# Tuning a minibinder against catabolic 3-dehydroquinase 1

The starting design is a 94-residue minibinder that lays its first strand alongside a strand of the target, catabolic 3-dehydroquinase 1. All structures and binding effects here come from computation, not measurement.

Target: MGKSILLINGPNLNLLGTREPQIYGSTTLADVEASCKAHAESLGATLATFQSNHEGAIIDRIQAARGNVDGIVINPGAFTHTSVAIRDALLGVGIPFIELHVSNVHAREPWRHHSYFSDKAAGIIVGLGVYGYKVAVEHVALNFKERAIL

Starting binder: GDDDDDRTIIYLFFLDYDDDDDDDDYRTVIAIFRDDDDDDDGYTARLYVVPKDEIGRLEPRLPRLRPERVVRGKSLEEAVREGLRLWHEYRRSR

Structure prediction before any mutation:
Amino acid sequence: MGKSILLINGPNLNLLGTREPQIYGSTTLADVEASCKAHAESLGATLATFQSNHEGAIIDRIQAARGNVDGIVINPGAFTHTSVAIRDALLGVGIPFIELHVSNVHAREPWRHHSYFSDKAAGIIVGLGVYGYKVAVEHVALNFKERAIL
Amino acid sequence: GDDDDDRTIIYLFFLDYDDDDDDDDYRTVIAIFRDDDDDDDGYTARLYVVPKDEIGRLEPRLPRLRPERVVRGKSLEEAVREGLRLWHEYRRSR
């Protein structure tokens, strides 16, 4: 039984691959989840996935991971810029996490430049497109275990 | 990116996990720059070591900061892989 990884996607990421493919590509969230699960398995880890448009559901899922997950990869979507509550949930469970964005949020609107997660994230990945998911999952699988002794 | 080139792509990621170095107030950053060369559309991965309290204001400073290591890739995926190799080599040498 290897590391247990949780991938969380916030609001509107269920539309990945179906909206604005010129910006975000044609890969759906289901494609990303399947590819990342297979990649985690190839590294001896397991990946659970969760997506919600609801802040409270994301908080509840993070709380349920306490003591059961070695690392979190979270693409918080728009909650990146607004959700102290999700931030506090991540800090409260004490699970190291990677903050992930498909686009380079720093090259977009000024209100996208602030993150409630970046100062506490173990890693931050922006602008790699959907490839960023694979990079994040691999990084947790190979590197997080020493810090997340549960 | 260059100051006068809007087409420079900056990909920014922090892979500072499990840092047992002599200074845990720093983070290791890999930034990917698109090379703005008419004959070569490659990418440059730059490795930086920066104070944690400067992370929120880091991106606009990256073009002027001196990187610890630099490597090129012909594609984004290659530049990421090469950047990760730099990161691992840098950590082993420290």
């Amino acid at each position: 039984m290897g590391k247990s990884i949780l991938l969380i996607n916030g609001p509107n990421l269920n539309l990945l691959g179906t909206r604005e493919p010129q910006i975000y590509g044609s890969t759906t969230l289901a494609d990303v989840e399947a590819s990342c699960k297979a990649h985690a398995e190839s590294l001896g880890a397991t990946l659970a996935t969760f997506q919600s448009n609801h802040e409270g559901a994301i908080i509840d899922r993070i709380q349920a991971a306490r003591g059961n997950v070695d690392g979190i990869v979270i693409n918080p979507g728009a909650f990146t810029h607004t959700s102290v509550a999700i931030r506090d949930a991540l800090l409260g469970v004490g699970i190291p996490f990677i903050e992930l964005h498909v686009s380079n949020v720093h090259a977009r609107e000024p209100w996208r430049h602030h993150s409630y997660f970046s100062d506490k994230a173990a890693g931050i990945i922006v602008g790699l497109g959907v490839y960023g998911y694979k990079v994040a999952v691999e990084h947790v699988a190979l590197n997080f275990k020493e810090r997340a002794i549960l | 990116g260059d100051d006068d080139d809007d087409r420079t792509i900056i990909y920014l990621f922090f892979l500072d996990y499990d840092d047992d170095d002599d200074d845990d107030d720093y983070r290791t950053v890999i930034a990917i720059f698109r090379d703005d060369d008419d004959d070569d559309d490659g990418y440059t991965a730059r490795l930086y070591v920066v104070p944690k309290d400067e992370i929120g204001r880091l991106e606009p400073r990256l073009p002027r900061l001196r990187p610890e290591r630099v490597v090129r890739g012909k594609s984004l995926e290659e530049a990421v892989r090469e950047g990760l190799r730099l990161w691992h080599e840098y950590r082993r040498s420290r």

Binder L12 and F14 form backbone hydrogen bonds with target V126 and I124, while the binder's second helix rests against target L128, Y131, V135 and H139. Below, residues numbered above 94 belong to the target and the rest to the binder. Each design is compared with the reference, the best design up to that point.

## F to Y at position 14, D to R at position 19, R to Y at position 81

F14 pairs with and packs against I124, loop residue D19 has no steady contact, and R81 grazes Y131. After these mutations, how well does the binder bind?

Result: Probably less well than before. No reliable pose emerges, so contacts cannot explain the loss.

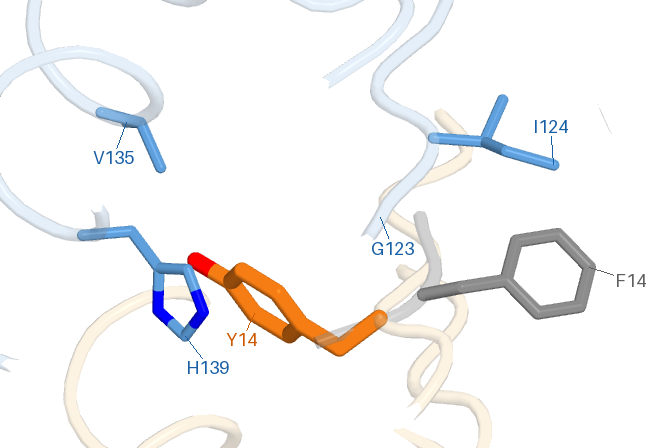
F to Y at position 14 near target I124, with old side chains gray, new ones orange and target residues blue. Throughout, dashed lines are the polar contacts of just the one model drawn; some don't hold up in repeat predictions, and the text doesn't count them.

## L to Y at position 15, L to D at position 76, R to H at position 81

L15 lies against H139, L76 against L128, and R81 brushes Y131. Were the binder to carry these mutations, how would it fare?

Result: Likely worse than the reference. The pose is uncertain, though a charge beside hydrophobic L128 could be costly.

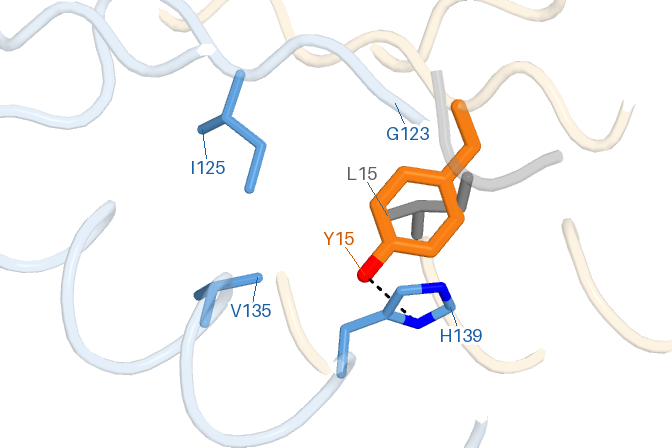
L to Y at position 15 near target I125 and H139.

## F to L at position 13, F to M at position 14

Both rings sit on the pairing strand, F13 against I125 and F14 against I124. Do these mutations tend to improve or spoil binding?

Result: They are predicted to improve it, and this design becomes the reference. L13 and M14 keep the same contacts, including the backbone bond to I124. More flexible side chains may fit the target's branched isoleucines better.

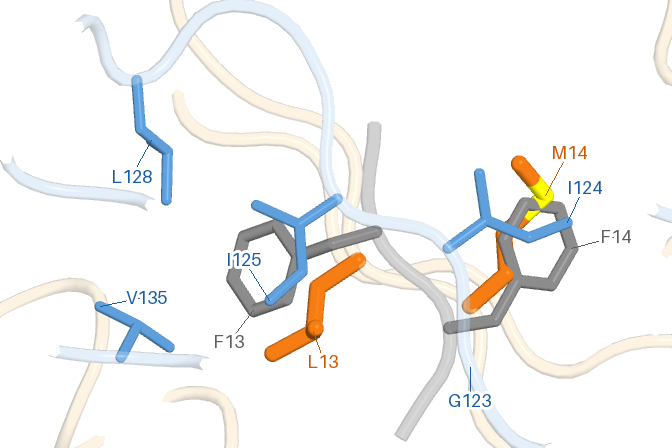
F to L at position 13 and F to M at position 14 near target I124 and I125.

## T to L at position 8, I to D at position 10, H to F at position 88

T8 has no steady contact, I10 packs against L128, and H88 grazes N143. What is the predicted effect on binding?

Result: Negative. L8 finds no partner, F88 leans on N143, and D10 only skims G127. Losing the L128 contact with little in return may contribute.

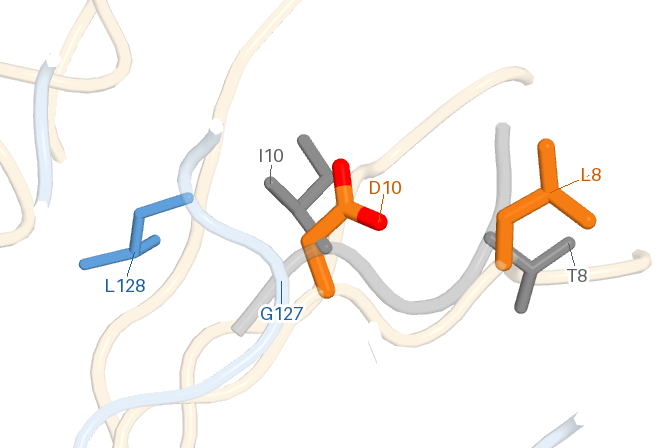
T to L at position 8 and I to D at position 10, with target G127 and L128.

## I to P at position 9, I to D at position 10, E to I at position 59

I9 has no steady contact, and I10 meets L128. E59, in the first helix, packs against H106 and hydrogen-bonds to N104 and the A107 backbone. What happens to binding?

Result: It likely goes up, making this the reference. The backbones of P9 and D10 now bond to N104, and I59 keeps only the H106 contact. T8 gains H106 and A107, and R27 gains I124. Proline may shape the loop to meet N104, but no mutation is tested alone.

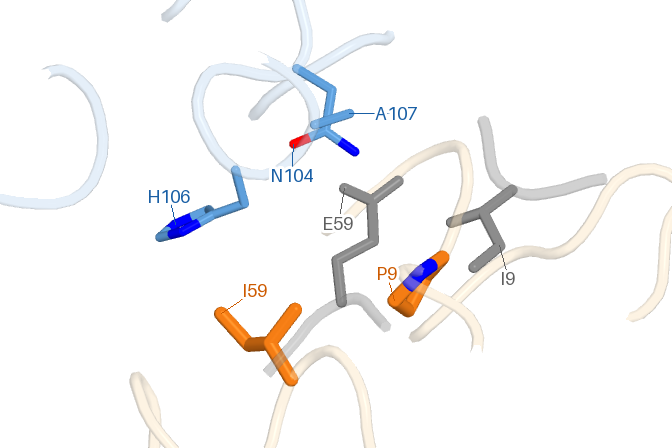
I to P at position 9 and E to I at position 59 near target N104, H106 and A107.

## P to I at position 9, Y to R at position 11, M to P at position 14

P9 bonds to N104, Y11 covers G127 and L128, and M14 pairs with I124. How well does the mutated binder bind?

Result: Probably far less well. The pose shifts: I9 still bonds to N104, but R11 and P14 make only glancing contacts, and T8 and D10 lose their partners. Proline has no backbone NH to donate, which plausibly breaks the strand pairing at position 14.

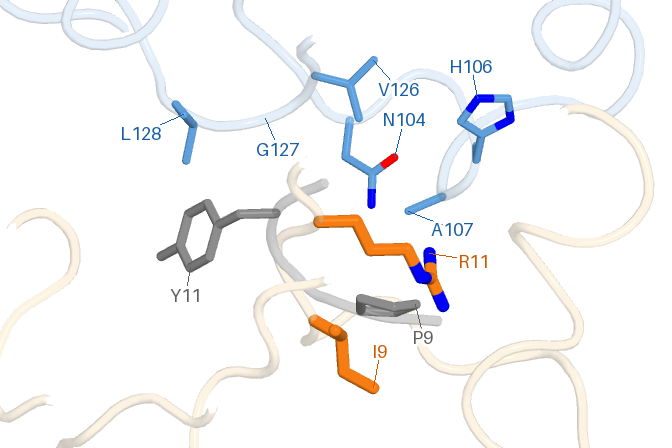
P to I at position 9 and Y to R at position 11 near target N104, G127 and L128.

## H to F at position 88

H88, in the second helix, just reaches N143. How would the binder fare with this mutation alone?

Result: Likely on par with the reference, which stays. F88 is equally peripheral, so its chemistry may matter little.

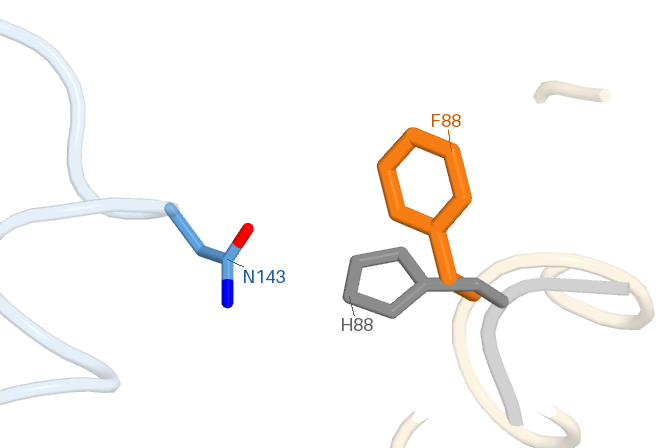
H to F at position 88 near target N143.

## T to L at position 8, L to F at position 15

T8 rests on H106 and A107, and L15 on H139. Does this pair improve or spoil binding?

Result: It is predicted to do neither. F15 touches G123 as well as H139, but L8 keeps only A107. The D10 bond to N104 disappears, as does packing of L12 on V126 and W87 on N143. Gains and losses may cancel.

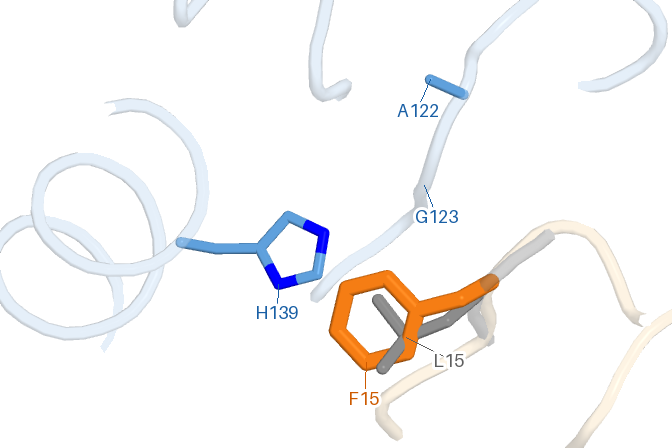
L to F at position 15 near target G123 and H139.

## L to F at position 15

L15 contacts H139, and this time T8 is retained. What is the expected effect?

Result: Positive, and this design becomes the reference. F15 still contacts H139, perhaps offering the histidine ring a broader surface. The comparison suggests that L8 masked this benefit in the previous design.

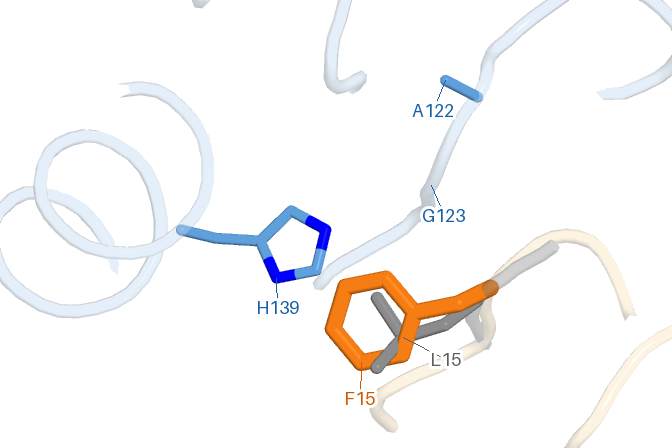
L to F at position 15 beside target A122, G123 and H139.

## L to F at position 13, R to D at position 27

L13 touches I125 and L128. R27, on the second strand, bonds to the backbones of S118 and A121 and packs against I124. What happens to binding?

Result: It likely falls sharply. F13 keeps only I125, D27 has no steady contact, and contacts with N104 and H106 are lost elsewhere. Short, negative aspartate cannot donate hydrogen bonds as arginine does, though the ring may share the blame.

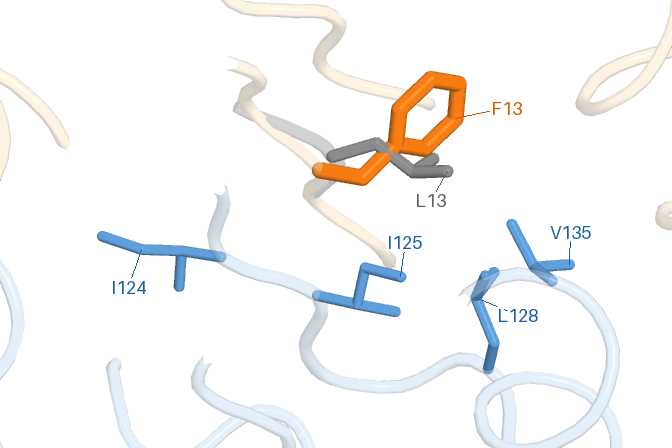
L to F at position 13 near target I125 and L128.

## I to V at position 55

I55, in the first helix, has no steady target contact. How well does the binder bind afterward?

Result: Probably about as well as before, so the reference stays. V55 is likewise off the interface. Elsewhere, R81 forms a salt bridge with E138 but approaches like-charged K134.

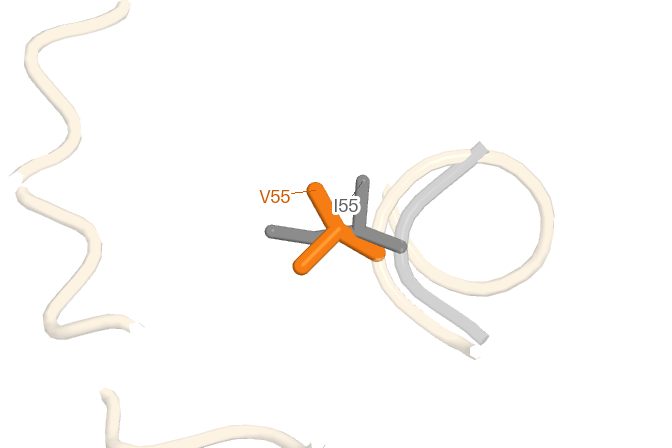
I to V at position 55, with no target residue close enough to draw.

## T to I at position 8, W to F at position 87

T8 contacts H106, while W87 spans H139 and N143. How would a binder with both mutations fare?

Result: Likely on par with the reference, which is kept. I8 holds H106, the smaller F87 only brushes H139, and L12 loses H106. These edge contacts appear to have some slack.

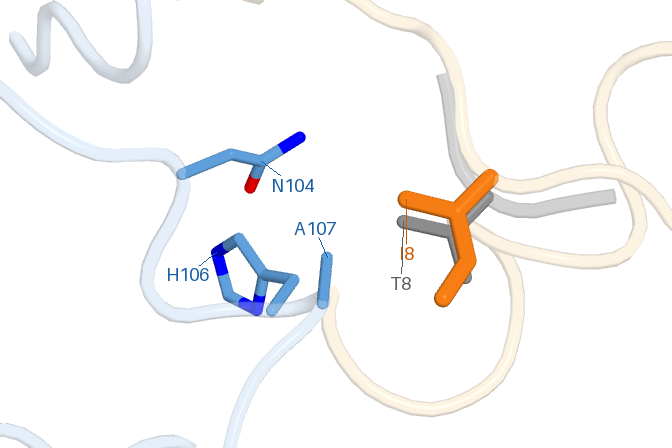
T to I at position 8 near target N104, H106 and A107.

## D to P at position 10, Y to I at position 11, E to D at position 77

D10 bonds to N104 through its backbone, Y11 covers G127 and L128, and E77 lies against Y131. Do these mutations help or hurt binding?

Result: They are predicted to hurt it. I11 keeps both contacts and D77 adds a hydrogen bond to Y131. However, positions 9 and 10 lose N104, and T8 and L12 lose H106. Proline at position 10 may disrupt the backbone arrangement there.

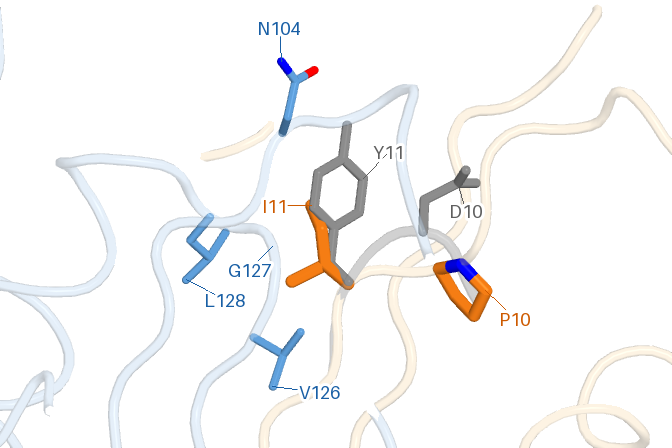
D to P at position 10 and Y to I at position 11 near target N104, G127 and L128.

## T to R at position 8, D to N at position 16, R to Y at position 27

T8 meets H106, D16 pairs with A122, and R27 engages S118, A121 and I124. What is the modelled effect?

Result: Negative. N16 preserves the pairing, but Y27 loses A121 and R8 merely grazes R108, a like charge. D10 loses N104 and L12 loses H106. These losses apparently outweigh a new salt bridge between R81 and E138.

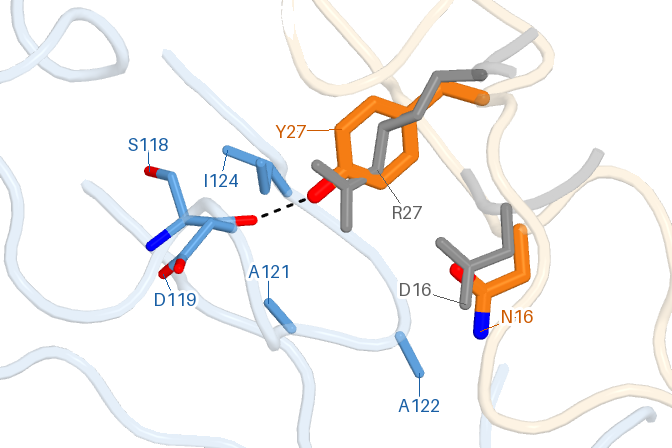
D to N at position 16 and R to Y at position 27 near target S118, A121, A122 and I124.

## L to F at position 13, F to W at position 15, E to Q at position 77

L13 touches I125 and L128, F15 touches H139, and E77 touches Y131. What happens to binding?

Result: It likely drops a long way. W15 adds I98, G123 and I125, and Q77 keeps Y131, but F13 loses L128 and L12 loses H106. Two enlarged side chains may crowd the same face of the strand.

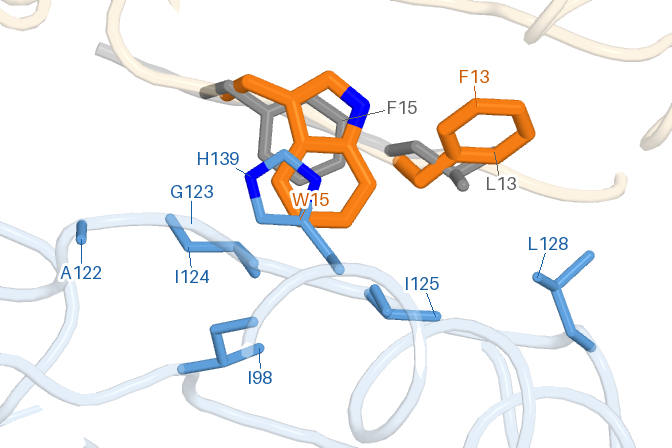
L to F at position 13 and F to W at position 15 near target I98, I125, L128 and H139.

## D to G at position 39

D39 sits in a loop with no steady target contact. After this mutation, how well does the binder bind?

Result: Probably about as well, leaving the reference unchanged. G39 is also off the interface, and a salt bridge between R81 and E138 brings no evident gain.

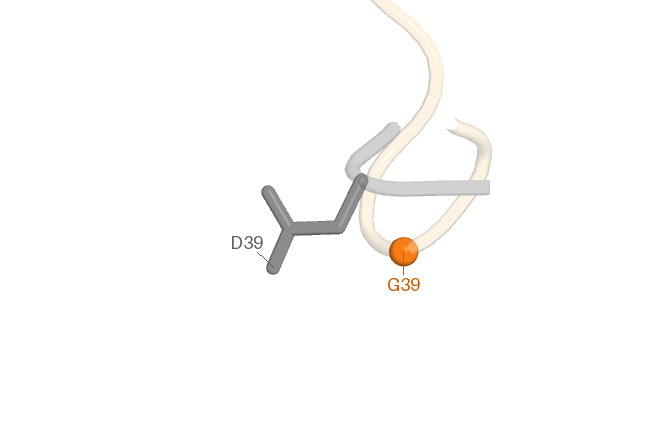
D to G at position 39, with no target residue near enough to show.

## What this target wants from a binder

The best design carries P9, D10, L13, M14, F15 and I59. It has a confidently modelled interface and is predicted to bind far better than the start.

Final binder: GDDDDDRTPDYLLMFDYDDDDDDDDYRTVIAIFRDDDDDDDGYTARLYVVPKDEIGRLIPRLPRLRPERVVRGKSLEEAVREGLRLWHEYRRSR

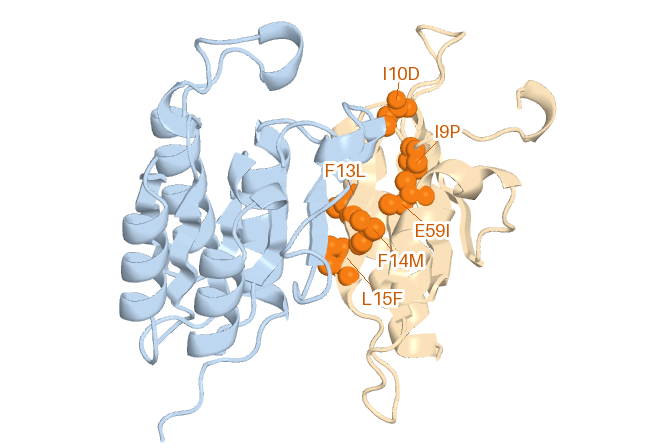
The final complex, with the target pale blue, the binder pale orange and side chains that differ from the start as orange spheres.

The predictions favor an unbroken strand pairing, with binder positions 12, 14 and 16 bonded to target V126, I124 and A122, extended by backbone bonds from P9 and D10 to N104. Along this strand they favor flexible hydrophobic side chains at 13 and 14 and phenylalanine at 15, the only gain traced to a single mutation.

Around it, the best design keeps Y11 over G127 and L128, R27 bonded to the S118 and A121 backbones, and T8 and I59 against H106. Hydrophobic L76 and V80 cover the patch around L128. Positions 39, 55 and 88 tolerate the mutations tried.

The predictions argue against proline at 10 or 14, a ring at 13, tryptophan at 15 and replacing R27, although each was tested only alongside other mutations.